# Antibody Fv replacements against a HicB-like antitoxin

The target was the HicB-like antitoxin of toxin-antitoxin system domain-containing protein, from the unclassified Parcubacteria group.

Target sequence: MLLGYSMRMVKLKRKEIEKVKQLRVLFPREIKVHVRRSQDGGFVAEVLDYPGCITEGDTLSALIDMVNDAIYTMLEIPKKYISYMPVYLMPLNIAQRFSIFPVKNVEGSLKLLTHESSSR

Starting Fv, numbered sequentially along each chain: VH: QVQLVQSGAELKKPGSSVKVSCKASGYHIKYLPMNWVKQAPGQGLEWIGRIKPYDDKTHYNQDFKDKATLTVDKSTNTAYMELSSLRSEDTAVYYCARSIDGTLQDWGQGTLVTVSS VL: DIQMTQSPSTLSASVGDRVTITCKASENINNRLSWYQQKPGKAPKLLIYGASTLQTGVPSRFSGSGSGTDFTLTISSLQPDDFATYYCGQDKNGSLTFGQGTKVEVK

Co-folded model of the target and the binder:
């Protein structure tokens, strides 16, 4: 659930705020992701900007969660700061394509856009 | 580069159990299923099952449902297979293999388990 | 359970030969078929997936064809490195089964 992230009510210390800023610089504004449906009803994604970064999810929403988690892991984001990191989202027009197409033939290159928001 | 490194050979008595480890490097095991495959001496390949580390769901070959237990330790990036109630027919090389959409892309070097009286 | 039957079980060939191995599924598996190569004392290595897609790093002399129930692995010109045992494996419906293997040995 990428859109469900929220900011904590407690303010971070000054050193922690600087660390968050440093970590957020590591995230490109967009990444290329190849997504296809698997035969067992789920989805497979490869993050093209980071070769070998491949993951699977049972639903498209779960897949996007796994892609974001894989990016955080690859960038070595400390667990305490994950909720302050940007979230890659699927553009609405691309998400609608998956809703319309037959299950077996959903395959293509998708771009996830960095949703830069300090609120939430 | 993805590597799967398995624990060393085991010599076991009938009735005992064994736990084979498979340590991954080059990726985190929470992102793709880990499979286990049996190869008895001079025989072909037999799929045992897989574990999906995101939710730890397992899917076993029916023939191994009461024989094998698959687990993962995400903190050590290690998958495990435990074989129970060992018998002589359990003597085999056991492989771990990472799958992508059902295809076994990356394999461990294999672990020989010998069960003898 | 989907059964996979390979033929031949053993094949004698010389360097430079065209080698063909077949794999038959007991029911339609679409293109959910992979080919693996195994040398003595080594783990299997993926050659081909999706019936015909060559895995990265695999020489182009290997090719796969077929769909449905009948599949073929072809080595266009056998090299010394290709003497090995070859397995097909299907993954339709989430359960994996393998053929019994085809040993390609020196004539």
């Amino acid at each position: 659930m990428l859109l469900g992230y929220s900011m904590r009510m407690v303010k971070l210390k000054r050193k922690e705020i600087e660390k968050v800023k440093q970590l957020r610089v590591l995230f490109p504004r967009e990444i290329k992701v190849h997504v296809r449906r698997s035969q067992d009803g789920g989805f497979v994604a490869e993050v093209l900007d980071y070769p070998g970064c491949i993951t699977e999810g049972d639903t498209l929403s779960a897949l996007i969660d796994m892609v974001n988690d894989a990016i955080y892991t690859m960038l070595e984001i400390p667990k305490k700061y994950i909720s302050y990191m940007p979230v890659y989202l699927m553009p609405l027009n691309i998400a609608q394509r998956f809703s319309i197409f037959p299950v077996k033939n959903v395959e293509g290159s998708l771009k996830l856009l960095t949703h830069e928001s300090s609120s939430r | 580069q993805v590597q799967l490194v398995q624990s060393g050979a085991e010599l076991k008595k009938p009735g005992s159990s064994v736990k084979v480890s498979c340590k991954a490097s080059g990726y985190h095991i929470k992102y793709l299923p880990m499979n286990w495959v049996k190869q008895a001496p001079g025989q072909g390949l037999e799929w045992i099952g897989r574990i999906k580390p995101y939710d730890d769901k397992t899917h076993y070959n029916q023939d191994f449902k009461d024989k094998a237990t698959l687990t993962v330790d995400k903190s050590t990036n290690t998958a495990y297979m435990e074989l129970s109630s060992l018998r002589s027919e359990d003597t085999a090389v056991y492989y771990c293999a990472r799958s992508i959409d059902g295809t076994l892309q990356d394999w461990g070097q294999g672990t020989l388990v010998t069960v003898s009286s | 359970d989907i059964q996979m039957t390979q033929s031949p079980s053993t094949l004698s060939a010389s360097v430079g030969d065209r080698v063909t191995i077949t794999c038959k599924a007991s029911e339609n598996i679409n293109n959910r078929l992979s080919w693996y190569q195994q040398k003595p004392g080594k783990a299997p290595k993926l050659l081909i997936y999706g019936a015909s897609t060559l895995q990265t790093g695999v020489p182009s002399r290997f090719s796969g064809s077929g769909s449905g129930t009948d599949f073929t692995l072809t080595i266009s010109s056998l090299q010394p490195d290709d003497f090995a045992t070859y397995y097909c494996g299907q993954d339709k419906n989430g359960s994996l089964t393998f053929g019994q293997g085809t040993k390609v040995e020196v004539k």

All structures and outcomes described here were computed, and none was measured in an experiment.

## The edges of the interface

The first candidate carried VL N30I in CDR-L1, where the asparagine only grazed the target's Gln39. It ranked about the same as the starting design, which remained the parent sequence. The isoleucine made no lasting contact, suggesting that the original touch had contributed little.

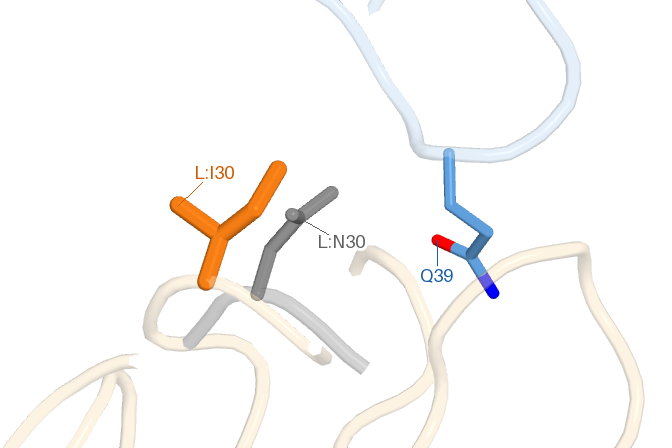
VL N30I is shown with the target's Gln39, with the old side chain gray, the new one orange and the target blue. Here and below, any dashes link polar atoms that lie close in one sampled model; some don't hold up in repeat predictions, and the text doesn't count them.

In CDR-H2, VH Y54S removed a ring that lay against Met66 on the target's helix. The replacement was predicted to be tolerated, with no advantage, and was not kept. Serine had no steady partner on the target, so the packing against the methionine was probably dispensable.

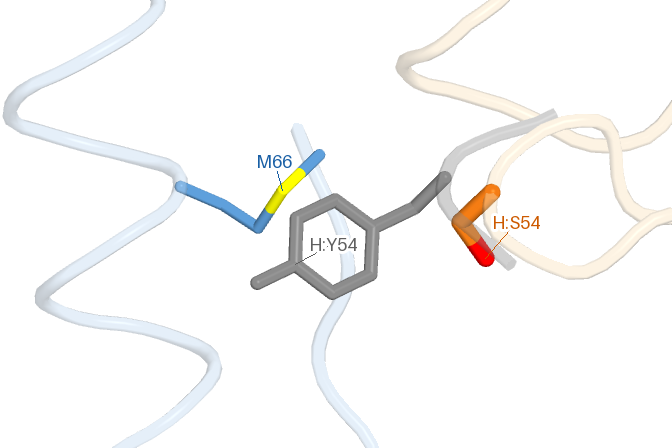
VH Y54S is shown with the target's Met66.

VL G94N added a side chain in CDR-L3, where glycine had made no consistent contact with the target. The ranking hardly moved, and the parent sequence stood. The asparagine just reached the target's Asp40, apparently too lightly to matter.

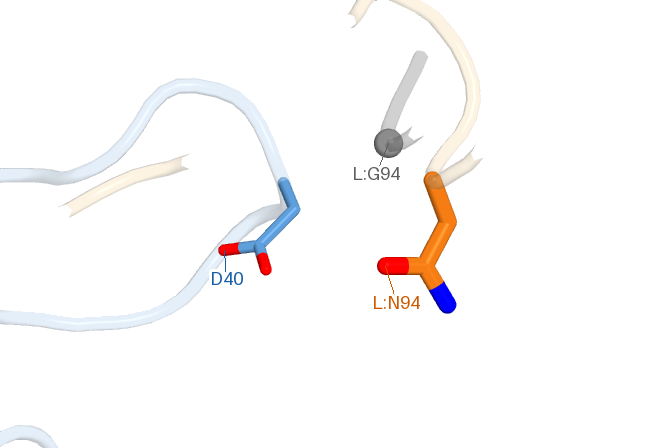
VL G94N is shown with the target's Asp40.

## The strands, the helix and the neighbouring loop

VH I100K put a charge into CDR-H3, where isoleucine had packed against Ile54 on a target strand. This candidate ranked far worse and was dropped. It could not be placed reliably on the target, so its contacts were unknown. A likely cause was the cost of taking a charged amine out of water to face a hydrophobic surface.

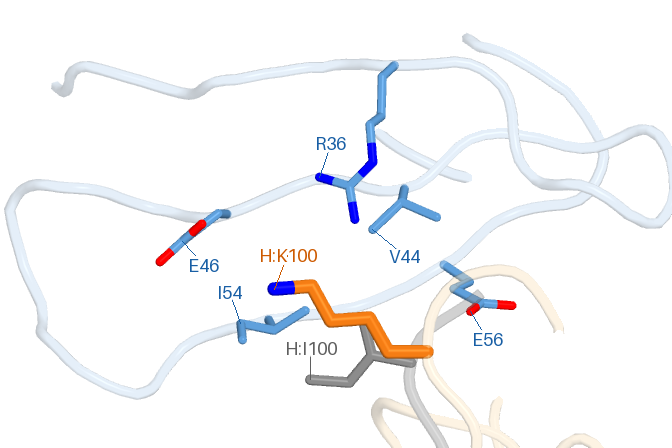
VH I100K is shown with the target's Arg36, Val44, Glu46, Ile54 and Glu56.

VH Y31W enlarged an aromatic residue in CDR-H1. The tyrosine had rested against the target's Thr55, Met66, Asp69 and Ala70. It had hydrogen-bonded to Asp69, Thr73 and the helix backbone, while its own backbone bonded to Thr55 and Glu56. The result was a large predicted gain, and this candidate became the parent sequence.

Tryptophan kept the backbone bond to Thr55 and packed against the target's Cys53, Ala70, Thr73 and Met74. The broad indole probably filled this largely nonpolar site well enough to outweigh the lost hydrogen bonds. Elsewhere, VH Lys30 settled against Thr73, and VH Lys52 lost its salt bridge to the target's Asp40. VH Asp101 gained a hydrogen bond to the target's Ser38 but also came close to the like charge of Asp40.

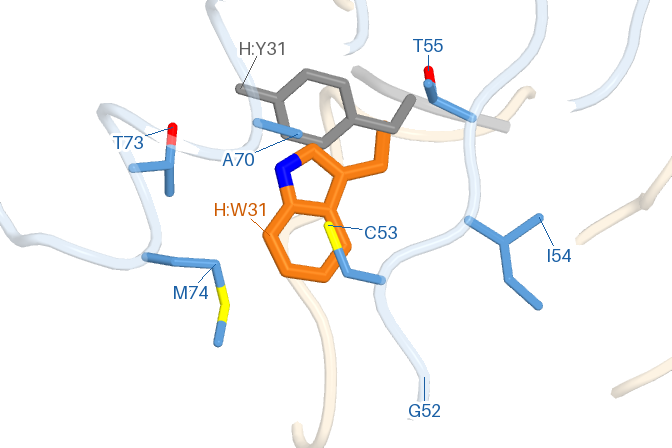
VH Y31W is shown with target residues including Cys53, Thr55, Ala70, Thr73 and Met74.

VL N31S shortened a CDR-L1 residue that hydrogen-bonded to the target's Gln39. It ranked level with the parent sequence and was not carried forward. Serine bonded to Gln39 through its backbone, while VL Arg32 traded its contact with Gln39 for a salt bridge to the target's Asp40. This loop seemed to accept either polar arrangement.

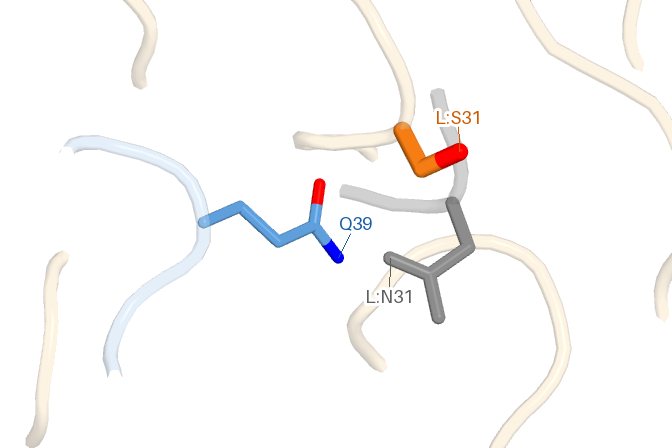
VL N31S is shown with the target's Gln39.

In CDR-H1, VH L32Q replaced a leucine lying across the target's Ile54, Thr55 and Glu56. The candidate was a far poorer predicted binder and was set aside. No dependable model of the complex emerged. Presumably the polar amide could not stand in for leucine as a hydrophobic cover for this strand.

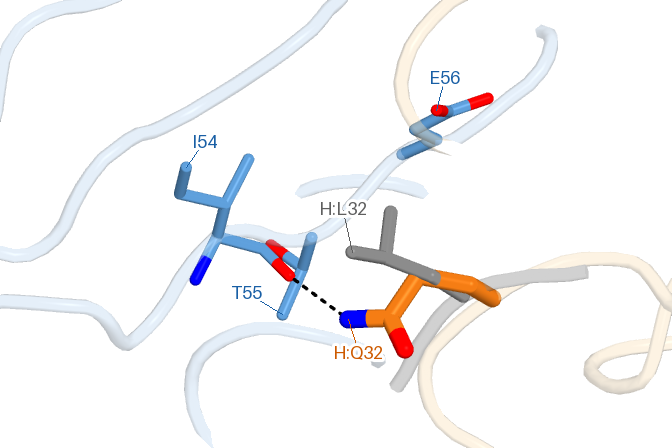
VH L32Q is shown with the target's Ile54, Thr55 and Glu56.

VH D101N removed a charge from CDR-H3 with little change of shape. The aspartate had packed against the target's Arg36 and Val44, formed a salt bridge with Arg36 and sat near Asp40. It had also hydrogen-bonded to Ser38 and, through its backbone, to Glu56. The modelled interface improved, and the replacement joined VH Y31W in the parent sequence.

Asparagine kept the Ser38, Val44 and Glu56 contacts but gave up Arg36. VH Ile100 now reached Val44, and VL Asn30 packed against and hydrogen-bonded to Asp40, while VL Asn31 and VL Arg32 lost contacts with the target's Gln39. Relieving the repulsion from Asp40 was plausibly worth more than the salt bridge.

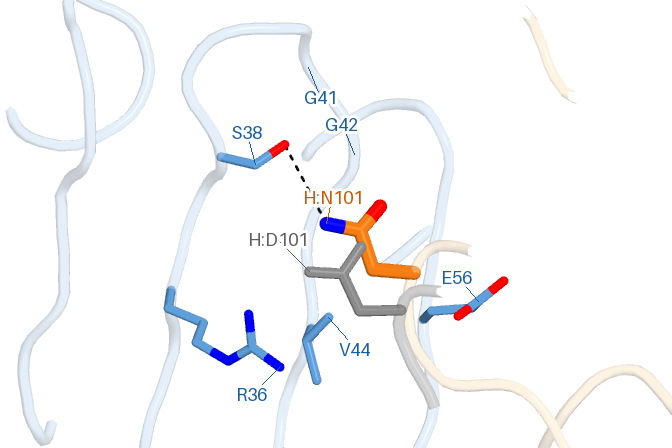
VH D101N is shown with target residues including Arg36, Ser38, Val44 and Glu56.

## Around CDR-H1

VH W31H put a smaller, more polar ring where tryptophan met the target's Cys53, Ala70, Thr73 and Met74. A large predicted loss followed, so tryptophan stayed. The Fv shifted, and histidine made contacts resembling those of the original tyrosine, lying against Thr55, Met66, Ala70 and Thr73 and hydrogen-bonding to Asp69. Neither smaller ring packed against Cys53 or Met74, which suggested that reaching them mattered more than bonding to the helix.

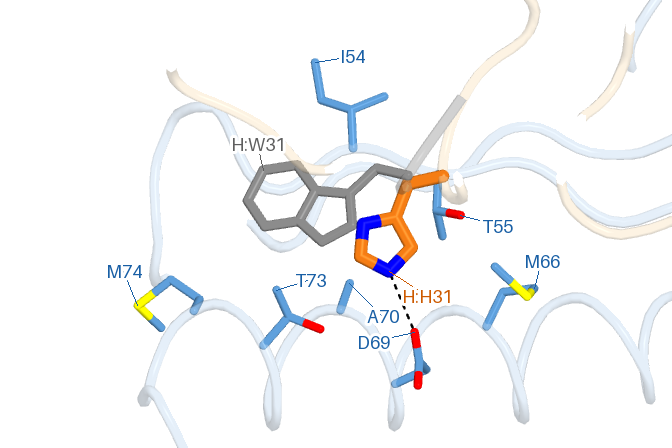
VH W31H is shown with target residues including Thr55, Met66, Asp69, Ala70, Thr73 and Met74.

VH Y27H changed a tyrosine that merely brushed the target's Gly52. It ranked far worse and was discarded. Histidine found no steady partner, and contacts were lost elsewhere, including the bond from VH Asn101 to the target's Ser38. The faint Gly52 contact did not explain so large an effect; the tyrosine may have supported the shape of CDR-H1.

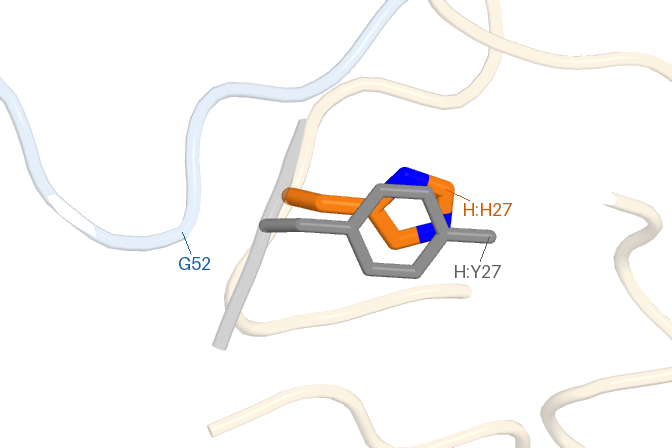
VH Y27H is shown with the target's Gly52.

## Around the target's Asp40, Glu56 and Asp58

VH G102L added bulk at a CDR-H3 glycine with no regular target contact. The replacement was predicted to be damaging and was not kept. Leucine skimmed the target's Asp40, while VH Ile100 left Val44 and VL Asn30 lost its hydrogen bond to Asp40. The loop may have needed glycine's small size or backbone freedom.

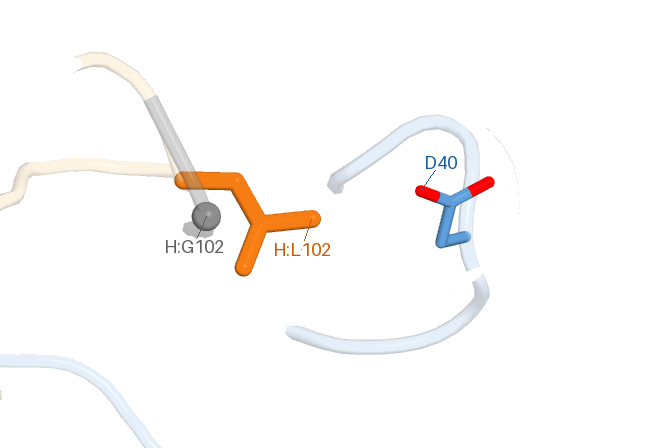
VH G102L is shown with the target's Asp40.

VH D55N neutralized a CDR-H2 aspartate that had no stable target contact in the parent sequence. This candidate ranked worse, and the aspartate was retained. Asparagine lightly touched the target's Asp58, and VL Arg32 gained a salt bridge to Asp40, but the VL Asn30 bond to Asp40 and the VH Ile100 contact with Val44 disappeared. The local contacts offered no clear reason.

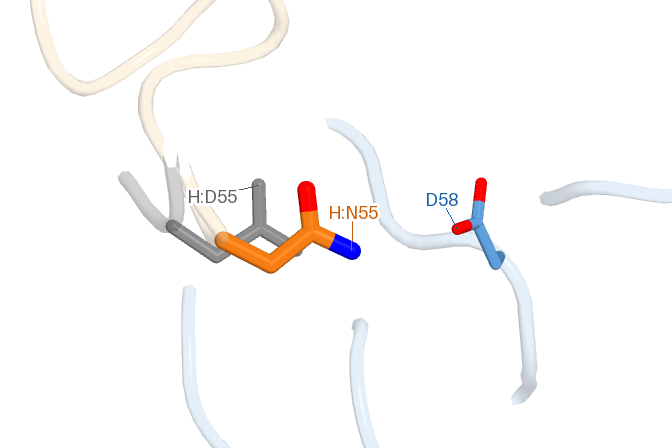
VH D55N is shown with the target's Asp58, with the old binder superimposed on the new pose.

In CDR-L1, VL R32Y replaced an arginine that hydrogen-bonded to the target's Ser38 and leaned on Asp40. The modelled interface deteriorated sharply, leaving the parent sequence in place. Tyrosine lay against Gln39 instead, and VL Asn30 lost its bond to Asp40. A flexible, positive hydrogen-bond donor probably suited this acidic loop better than a neutral ring.

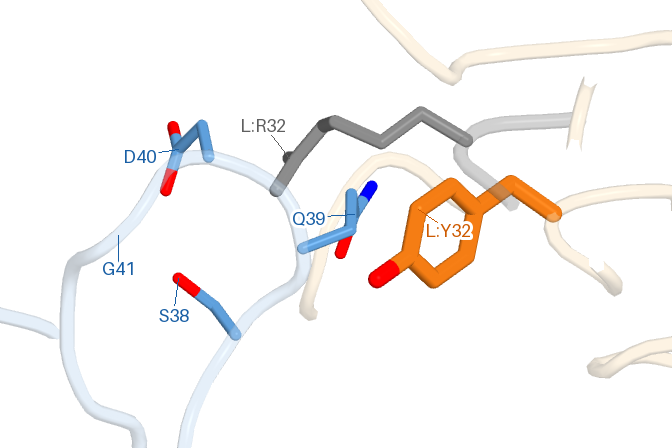
VL R32Y is shown with the target's Ser38, Gln39, Asp40 and Gly41.

VL K92Y exchanged a CDR-L3 lysine in marginal contact with the target's Asp40. It gave a poorer predicted binder and was not adopted. Tyrosine made no persistent contact, although VL Asn31 regained its bond to the target's Gln39. The lysine may have helped through electrostatic attraction, which does not require close packing.

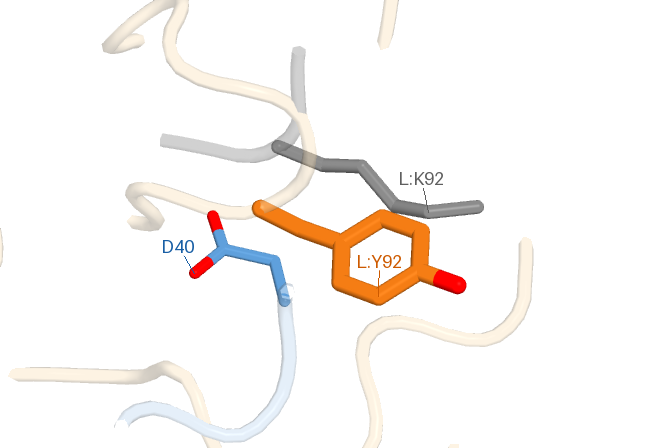
VL K92Y is shown with the target's Asp40.

VH S99Y placed a ring in CDR-H3 where serine just touched the target's Glu56. The predicted loss was large, and serine stayed. Tyrosine only grazed Asp40 and Glu56. New contacts formed with the target's Gln39, but VH Ile100 lost Val44 and VH Asn101 lost its bond to Ser38, as though the ring had displaced its neighbours.

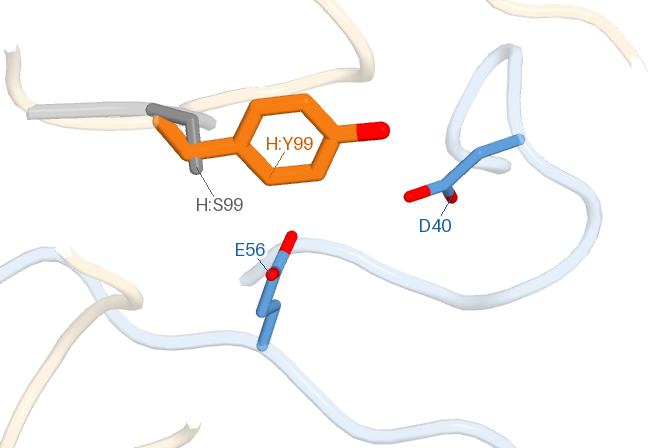
VH S99Y is shown with the target's Asp40 and Glu56.

VH S99L put an aliphatic side chain in place of the same serine beside the target's Glu56. It also ranked far worse and was dropped. Leucine did not engage the target, VH Ile100 again lost Val44, and VH Asn101 lost its backbone bond to Glu56. Both replacements pointed to a need for a small residue here, though serine's hydroxyl may also have mattered.

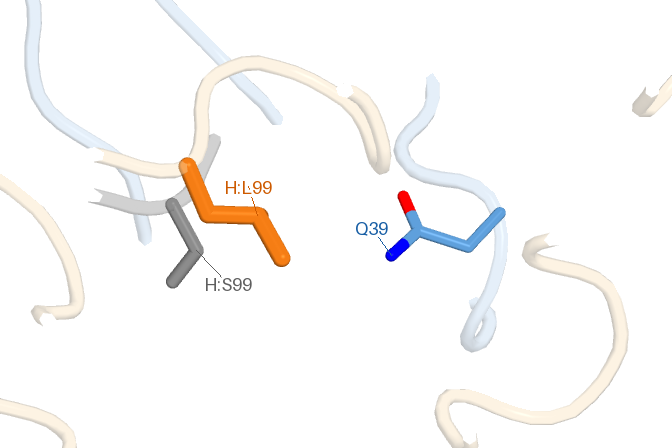
VH S99L is shown with the target's Gln39.

## The interface as a whole

The best design carried VH Y31W and VH D101N. It ranked far better than the start, and its interface was predicted with moderate confidence.

Final Fv: VH: QVQLVQSGAELKKPGSSVKVSCKASGYHIKWLPMNWVKQAPGQGLEWIGRIKPYDDKTHYNQDFKDKATLTVDKSTNTAYMELSSLRSEDTAVYYCARSINGTLQDWGQGTLVTVSS VL: DIQMTQSPSTLSASVGDRVTITCKASENINNRLSWYQQKPGKAPKLLIYGASTLQTGVPSRFSGSGSGTDFTLTISSLQPDDFATYYCGQDKNGSLTFGQGTKVEVK

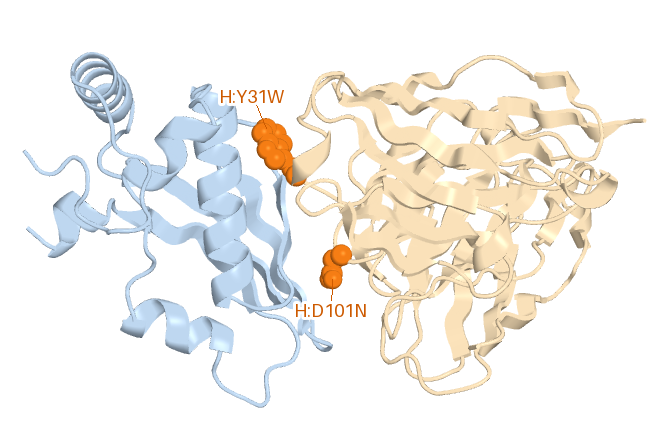
The final complex is shown with the target pale blue, the binder pale orange and the side chains that differ from the start as orange spheres.

The predictions favored a hydrophobic centre built from VH. It comprised tryptophan at VH 31, reaching the target's Cys53 and Met74, and the aliphatic VH Leu32 and VH Ile100, covering the target's Ile54. VH Lys30 added a salt bridge to the target's Asp69, although its contribution was never tested.

Near the target's Ser38 and Asp40, the predictions preferred neutral or positive polar side chains: asparagine at VH 101, arginine at VL 32 and lysine at VL 92. They also favored keeping VH Tyr27 and VH Asp55, despite little or no direct contact. The changes to avoid were polar or charged residues in the hydrophobic centre, a negative charge at VH 101, tyrosine in place of those basic VL residues, and bulk at VH 99 or VH 102.